User: Which surface of this target, a phage gp6-like head-tail connector protein from Clostridia, does my minibinder cover?

Target: MLITLEEAKEYLKVEYEDEDTLIQTLIDSSEMLCRDIIRRDILPEDAAVKTAVLYAVGVMFENRGTNEETEKMIPTLKNILSSNREEVF

Starting binder: HSKKEEEAKKQKEKKRLEKEIKILENLLRILERFRDYDVGAESVDERITYVDSMLERLRRELKNL

A model of the two together, with the target as the first chain:
């Protein structure tokens, strides 16, 4: 696990514990997507990877809700993660 | 007097549950689209199942308010 619940909550500016399970679910899903994109079982402790995970959590949590934002999320992750992708561009 | 405070708390909780349900529905949509591109199918299916069960729980909580 690369991103802690506390780090995500600071990024999202959430102070309450009522959403902890939701936010953890977003973290887990975002880390899974990043692992699949860089094709590694373990996320490296890298600033770009941390940025990508937090970005994805933020997009999903802010509930902007548009298909356009959802569709842009994966391409944006691929751009952020490009330096960590050793096999394929 | 106290009753107005209880109703306000209940309405606030309803609003929170509705927000969380919407966020998880959006997450589910993202996961399903990612699966359609045939990347990481097994881990995506497990995540979808977990998110579905979480949604079912939250919808039940909302109904019970």
């Amino acid at each position: 696990m690369l991103i802690t619940l506390e780090e995500a909550k600071e990024y999202l500016k959430v102070e309450y514990e009522d959403e902890d399970t939701l936010i953890q679910t977003l973290i887990d899903s975002s880390e899974m997507l990043c692992r699949d994109i860089i094709r590694r079982d373990i996320l490296p402790e890298d600033a770009a990877v941390k940025t990508a995970v937090l970005y994805a959590v933020g997009v999903m949590f802010e509930n902007r809700g548009t298909n356009e934002e959802t569709e842009k999320m994966i391409p944006t992750l691929k751009n952020i993660l490009s330096s960590n992708r050793e096999e394929v561009f | 007097h106290s009753k107005k405070e209880e109703e306000a708390k209940k309405q606030k909780e309803k609003k929170r549950l509705e927000k969380e349900i919407k966020i998880l529905e959006n997450l589910l949509r993202i996961l399903e689209r990612f699966r359609d591109y045939d990347v990481g199918a097994e881990s995506v299916d497990e995540r979808i199942t977990y998110v579905d069960s979480m949604l079912e729980r939250l919808r039940r909580e909302l109904k019970n308010l």

Model: It covers a mostly helical face that mixes hydrophobic and charged side chains, using two helices joined by a loop. All structures and binding outcomes here are computed predictions, not laboratory measurements. Each variant is compared with the parent sequence, the best design so far, and its substitutions carry forward only if it improves on that parent.

User: What do Arg29→Ala and Leu31→Asn do to the interaction?

Model: They are predicted to loosen it greatly. Both original residues only graze the target, Arg29 near target Thr70 and Leu31 at target Met32. The variant has no reliable bound structure, and such light contacts don't explain the loss.

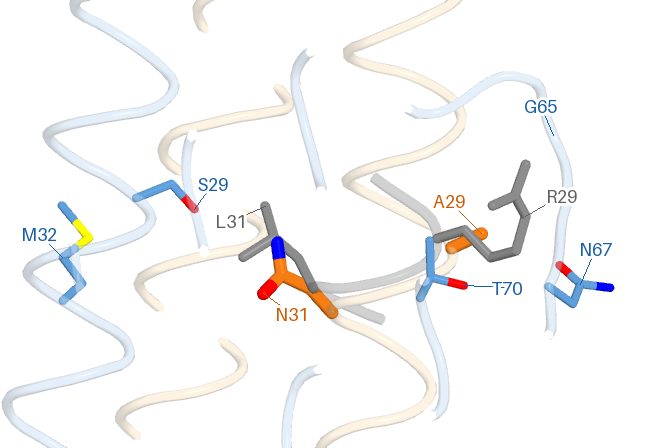
Leu31→Asn and Arg29→Ala near target Met32 and Thr70, with old side chains gray, new ones orange and target residues blue. Only one of the repeated predictions is pictured each time, with dashes for its possible hydrogen bonds; only those that persist from model to model count as bonds in the text.

User: Do Lys22→Tyr and Ile23→Trp give better affinity?

Model: No, predicted affinity is far poorer, with no dependable placement. In the parent, Lys22 rests on target Asn63, and Ile23 nestles among target Leu22, Leu26, Phe61 and Asn63. Tryptophan may be too bulky there, though either substitution could be responsible.

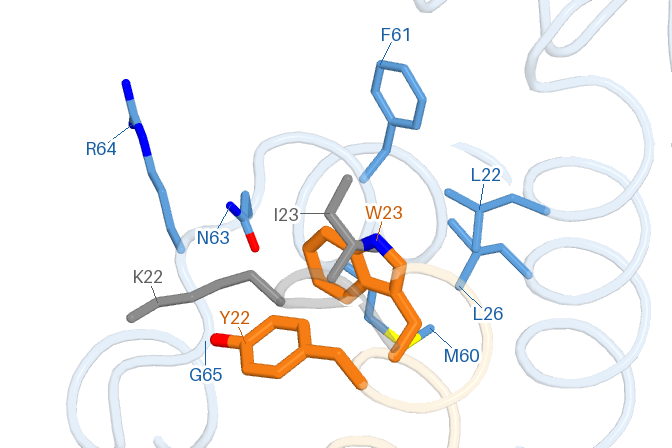
Ile23→Trp and Lys22→Tyr with target Leu22, Leu26, Phe61 and Asn63.

User: With Ala41→Ser, does the binder become less sticky?

Model: No, it is predicted to become much stickier. Ala41, in the loop, has no lasting contact, whereas serine adds a hydroxyl and hydrogen-bonds to target Asp36 through both side chain and backbone. This probably anchors the loop: binder Asp38 also gains a salt bridge to target Lys78, and binder Ser43 settles against target Met32. This becomes the parent sequence.

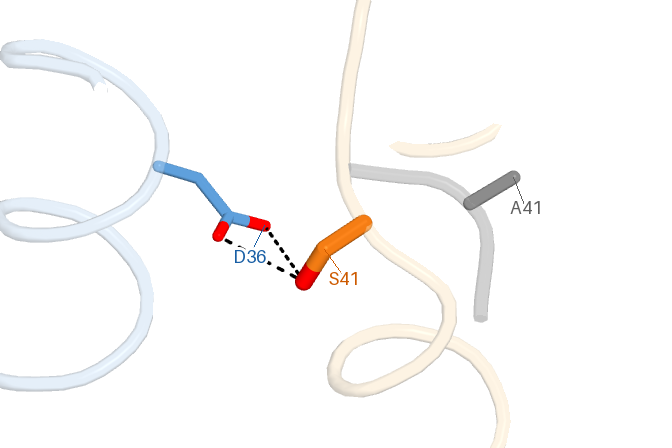
Ala41→Ser beside target Asp36, with the old binder laid onto the new pose.

User: Could Glu20→Leu and Gly40→Asn boost binding?

Model: No, they are expected to reduce it sharply, leaving no credible complex. Glu20 lies against target Leu22, near the like-charged target Glu19, while Gly40 skims target Asp36. Removing repulsion ought to help, so the contacts offer no clear explanation.

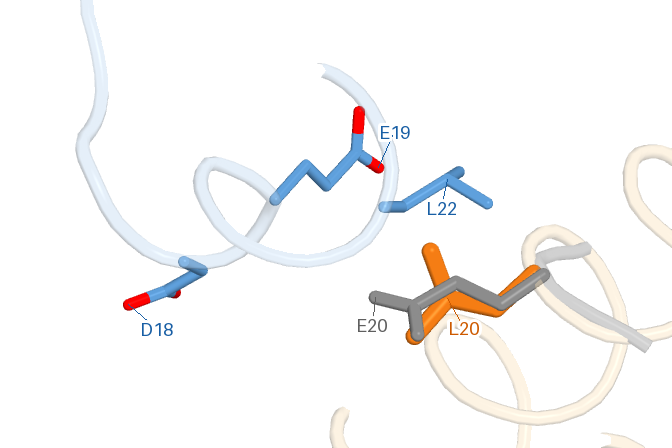
Glu20→Leu with target Asp18, Glu19 and Leu22.

User: Does the variant with Arg33→Asp and Val44→Leu retain less affinity?

Model: Yes, it retains less in the prediction. Arg33's salt bridge to target Glu71 disappears, as expected with a reversed charge. Leu44 still meets target Met32, but binder Ser43 no longer does, and Ser41 loses its backbone bond to target Asp36.

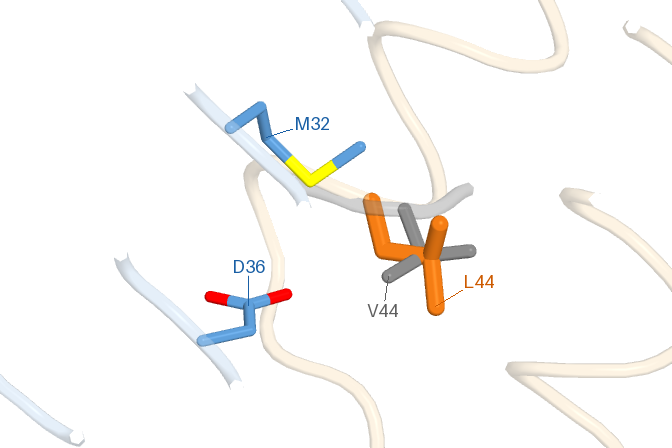
Val44→Leu with target Met32 and Asp36.

User: What do Leu27→Ala and Arg29→Met do to affinity?

Model: They reduce predicted affinity. Leu27, on the first helix, spans target Ser29 and Met60, while alanine reaches only Met60. Met29 picks up target Thr70 and binder Asn26 gains hydrogen bonds to the target backbone, apparently without making up for lost packing.

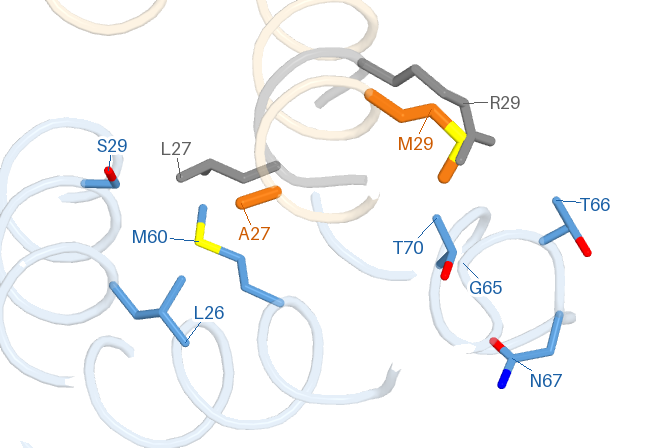
Leu27→Ala and Arg29→Met with target Ser29, Met60 and Thr70.

User: Say what Arg16→Lys and Leu27→Phe do to the interaction.

Model: They loosen the modelled interaction severely, and no trustworthy pose emerges. Arg16 normally leans on target Asp18. A rigid ring may not fit Leu27's space by target Ser29 and Met60, but the two effects aren't separated.

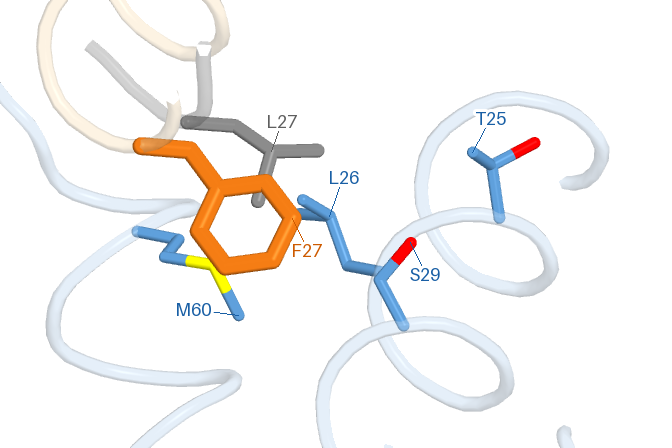
Leu27→Phe with target Leu26, Ser29 and Met60.

User: Do Lys12→His, Arg33→Val, Asp38→Ile and Arg47→Leu improve affinity?

Model: No, computed affinity is much poorer. Position 12 stays peripheral, but Val33 and Ile38 give up the salt bridges to target Glu71 and Lys78, and Leu47 keeps target Ser29 while losing Met32. Removing both charge pairs plausibly contributes.

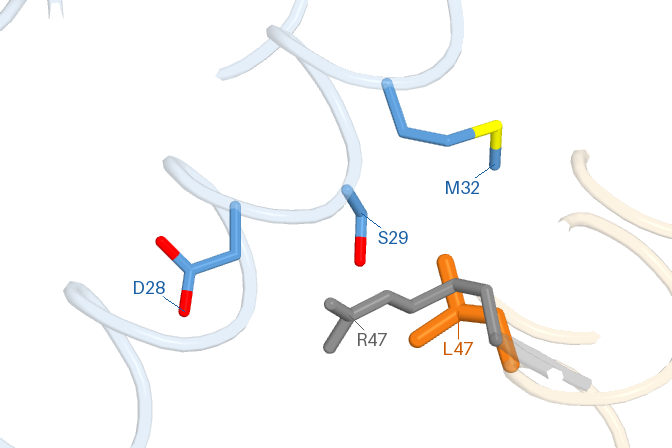
Arg47→Leu with target Asp28, Ser29 and Met32.

User: Is the binder less sticky with Ile23→Val, Asn26→Asp, Arg29→Tyr and Phe34→Leu?

Model: Yes, it is predicted to be far less sticky, and its placement is uncertain. In the parent, Asn26 hydrogen-bonds to target Thr70, and Phe34 covers target Leu33, Asp36, Ile37 and Ile74. Shrinking both Ile23 and Phe34 may leave hydrophobic patches underfilled.

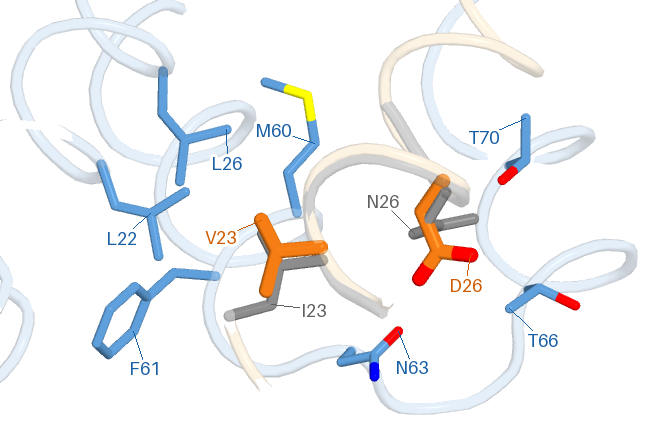
Ile23→Val and Asn26→Asp with target Leu22, Leu26, Phe61 and Thr70.

User: Could Lys19→Arg, Asp38→Asn, Ser43→Gly and Arg47→Gln strengthen binding?

Model: No, predicted binding stays about level. Arg19 keeps the salt bridge to target Glu19 and adds packing and a hydrogen bond at target Phe61, while Gln47 hydrogen-bonds to target Ser29. However, Asn38 and Gly43 nearly let go of target Lys78 and Met32. Gains and losses may cancel, and the parent stands.

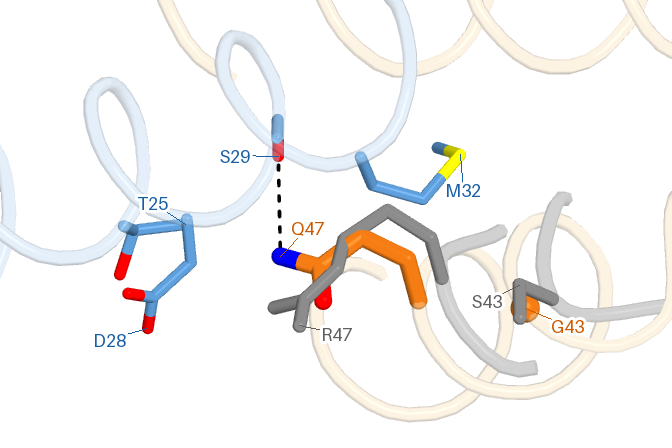
Arg47→Gln and Ser43→Gly with target Ser29 and Met32.

User: Do Ile30→Trp and Ser41→Ala leave less affinity?

Model: Yes, far less is predicted. Trp30 keeps isoleucine's target partners, Met60, Thr70, Met73 and Ile74, but Ala41 drops the bonds to target Asp36, and the bridge to target Lys78 goes too. Undoing the serine could account for this alone, so tryptophan's effect is unclear.

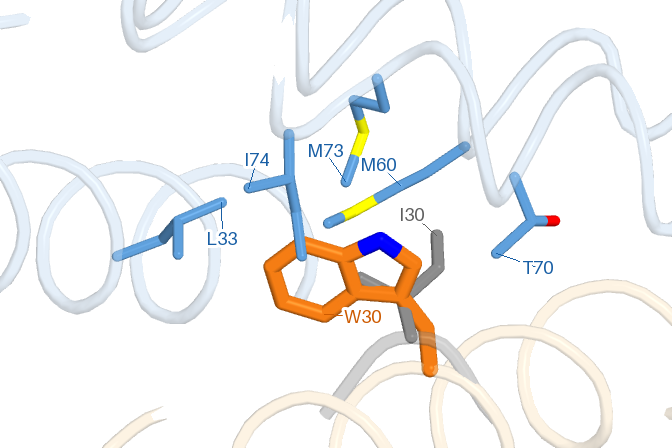
Ile30→Trp with target Met60, Thr70, Met73 and Ile74.

User: How do Glu20→Asp, Lys22→Arg, Leu31→Phe and Phe34→Glu affect affinity?

Model: They lower modelled affinity. Asp20 behaves like glutamate, Arg22 finds no stable partner, and Phe31 meets target Ser29 instead of Leu33. Glu34 holds only target Ile74, suggesting that a carboxylate replaces the ring poorly on this largely hydrophobic patch.

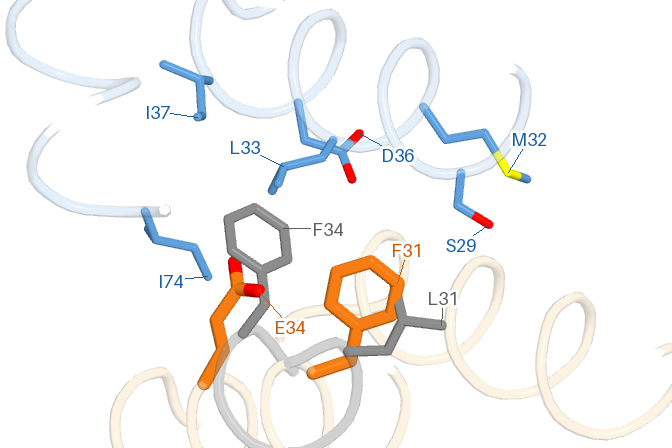
Phe34→Glu and Leu31→Phe with target Ser29, Leu33, Ile37 and Ile74.

User: What happens to the interaction with Arg16→Phe, Leu27→Glu, Phe34→Leu and Tyr50→Gln?

Model: It is predicted to loosen drastically, with no convincing bound arrangement. All four original residues make contact, including Tyr50 on the second helix with target Thr25. Burying a charge beside target Met60 is one possible cost.

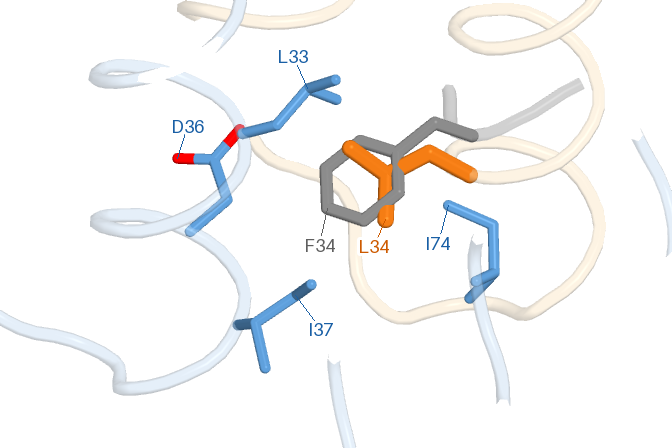
Phe34→Leu with target Leu33, Asp36, Ile37 and Ile74.

User: Is affinity better with Lys12→Arg and Leu24→Arg?

Model: No, expected affinity is far poorer, and the binder cannot be placed reliably. Lys12 only brushes target Asp18, whereas Leu24 sits against target Leu22, making a charge at that nonpolar contact the likelier cause.

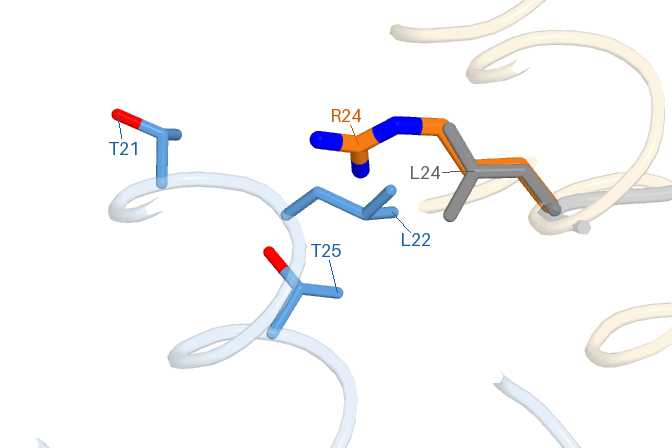
Leu24→Arg with target Thr21, Leu22 and Thr25.

User: Does Leu24→Ala alone make the binder less sticky?

Model: Yes, much less sticky in the prediction. Alanine scarcely reaches target Leu22, and even the distant backbone bond from binder Ser41 to target Asp36 is lost. Leucine's hydrophobic bulk appears to help seat the whole binder.

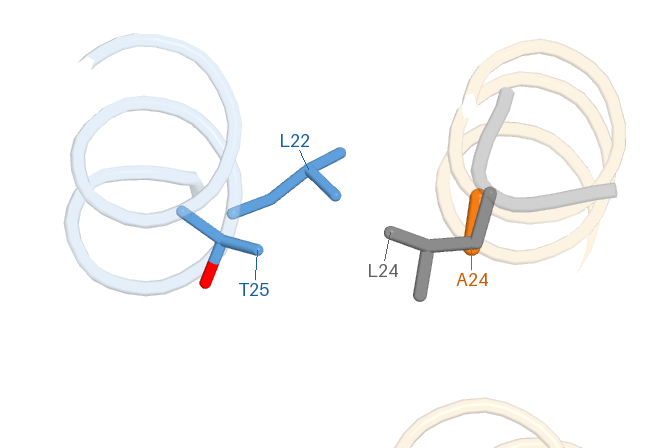
Leu24→Ala with target Leu22 and Thr25.

User: Could Arg29→Glu, Asp38→Tyr, Val44→Ser and Tyr50→Asp boost binding?

Model: No, computed binding falls steeply. Glu29 remains marginal, Tyr38 cannot form the salt bridge to target Lys78, Ser44 hardly meets target Met32, and Asp50 leaves target Thr25. The loop and second helix probably lose their grip together.

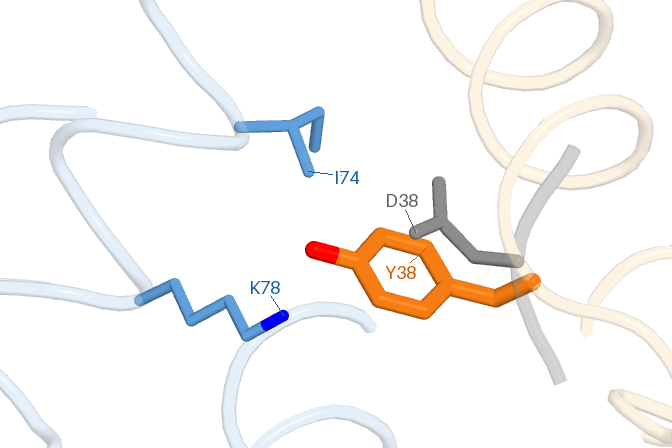
Asp38→Tyr with target Ile74 and Lys78.

User: Does the variant with Arg47→Gln and Met54→Phe retain less affinity?

Model: No, it is predicted to hold more. On the second helix, Gln47 stays against target Ser29 and Met32 and adds a hydrogen bond to that serine. Phe54 keeps target Thr21 and Thr25 and extends its hydrophobic reach to Leu22. Either could help, and both enter the parent sequence.

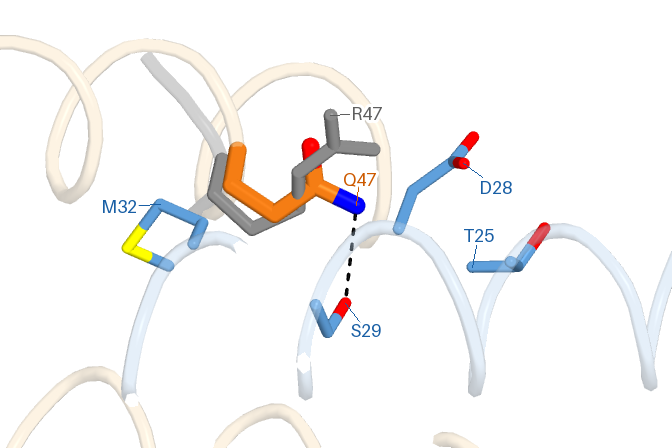
Arg47→Gln with target Ser29 and Met32.

User: What does Asp38→Glu do to affinity?

Model: It leaves predicted affinity about the same. The salt bridge to target Lys78 survives, although binder Ile30 loses target Ile74. Charge seems to matter more than length here, and the parent keeps Asp38.

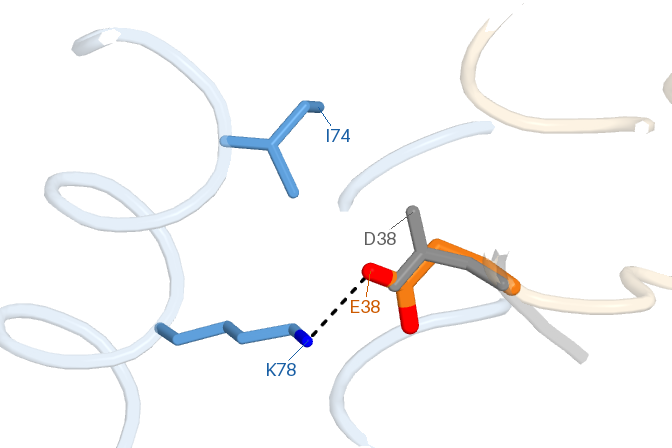
Asp38→Glu with target Ile74 and Lys78.

User: What do Lys19→Arg, Val39→Glu, Gly40→Pro and Ser43→Ala do to the interaction?

Model: They tighten the modelled interaction. Arg19 keeps target Glu19 while lying against target Phe61 and bonding to its backbone. Val39 has no regular partner, but Glu39 forms salt bridges with target Arg39 and Arg85. Pro40, like glycine, skims target Asp36, and Ala43 eases off target Met32. The new polar contacts plausibly drive the gain, though none is tested alone. All four carry forward.

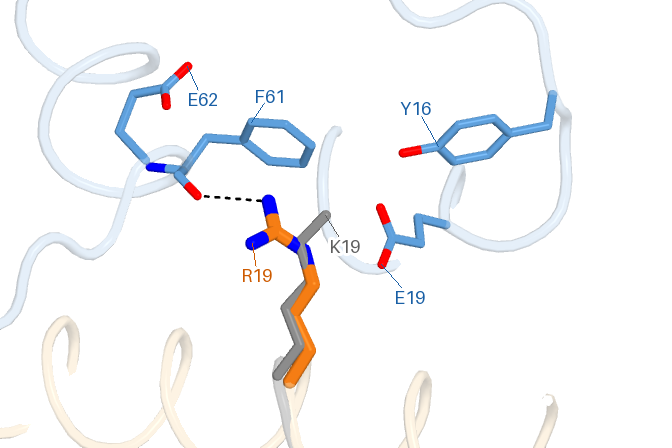
Lys19→Arg with target Glu19 and Phe61.

User: Which design is best overall?

Model: The one combining Lys19→Arg, Val39→Glu, Gly40→Pro, Ala41→Ser, Ser43→Ala, Arg47→Gln and Met54→Phe. Its interface is confidently modelled, and it is predicted to bind far better than the starting binder.

Final binder: HSKKEEEAKKQKEKKRLEREIKILENLLRILERFRDYDEPSEAVDEQITYVDSFLERLRRELKNL

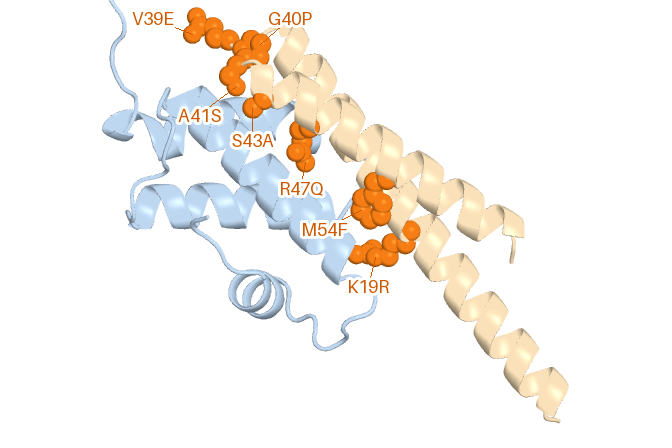
The final complex, with the target pale blue, the binder pale orange and side chains that differ from the start as orange spheres.

User: What does this target want from a binder?

Model: The predictions favor a hydrophobic stripe on the binder's first helix: Ile23, Leu24, Leu27, Ile30 and Phe34, running from target Leu22 past Met60 to Ile74. The evidence is most direct for Leu24. On the second helix, they favor Val44 against target Met32, a hydrogen-bonding Gln47 at target Ser29, and aromatic Tyr50 and Phe54 around target Thr25.

In the loop, the clearest gain comes from a small hydrogen-bond donor, Ser41, facing target Asp36. The favored designs also match charges: Arg19 with target Glu19, Arg33 with target Glu71, either acid at 38 with target Lys78, and Glu39 with target Arg39 and Arg85.

The predictions argue against shrinking or charging the stripe, putting large rings at 23 or 27, and removing the loop's hydrogen bonds or the salt bridges. Most of these warnings rest on combined substitutions, so the blame at any one position remains an inference.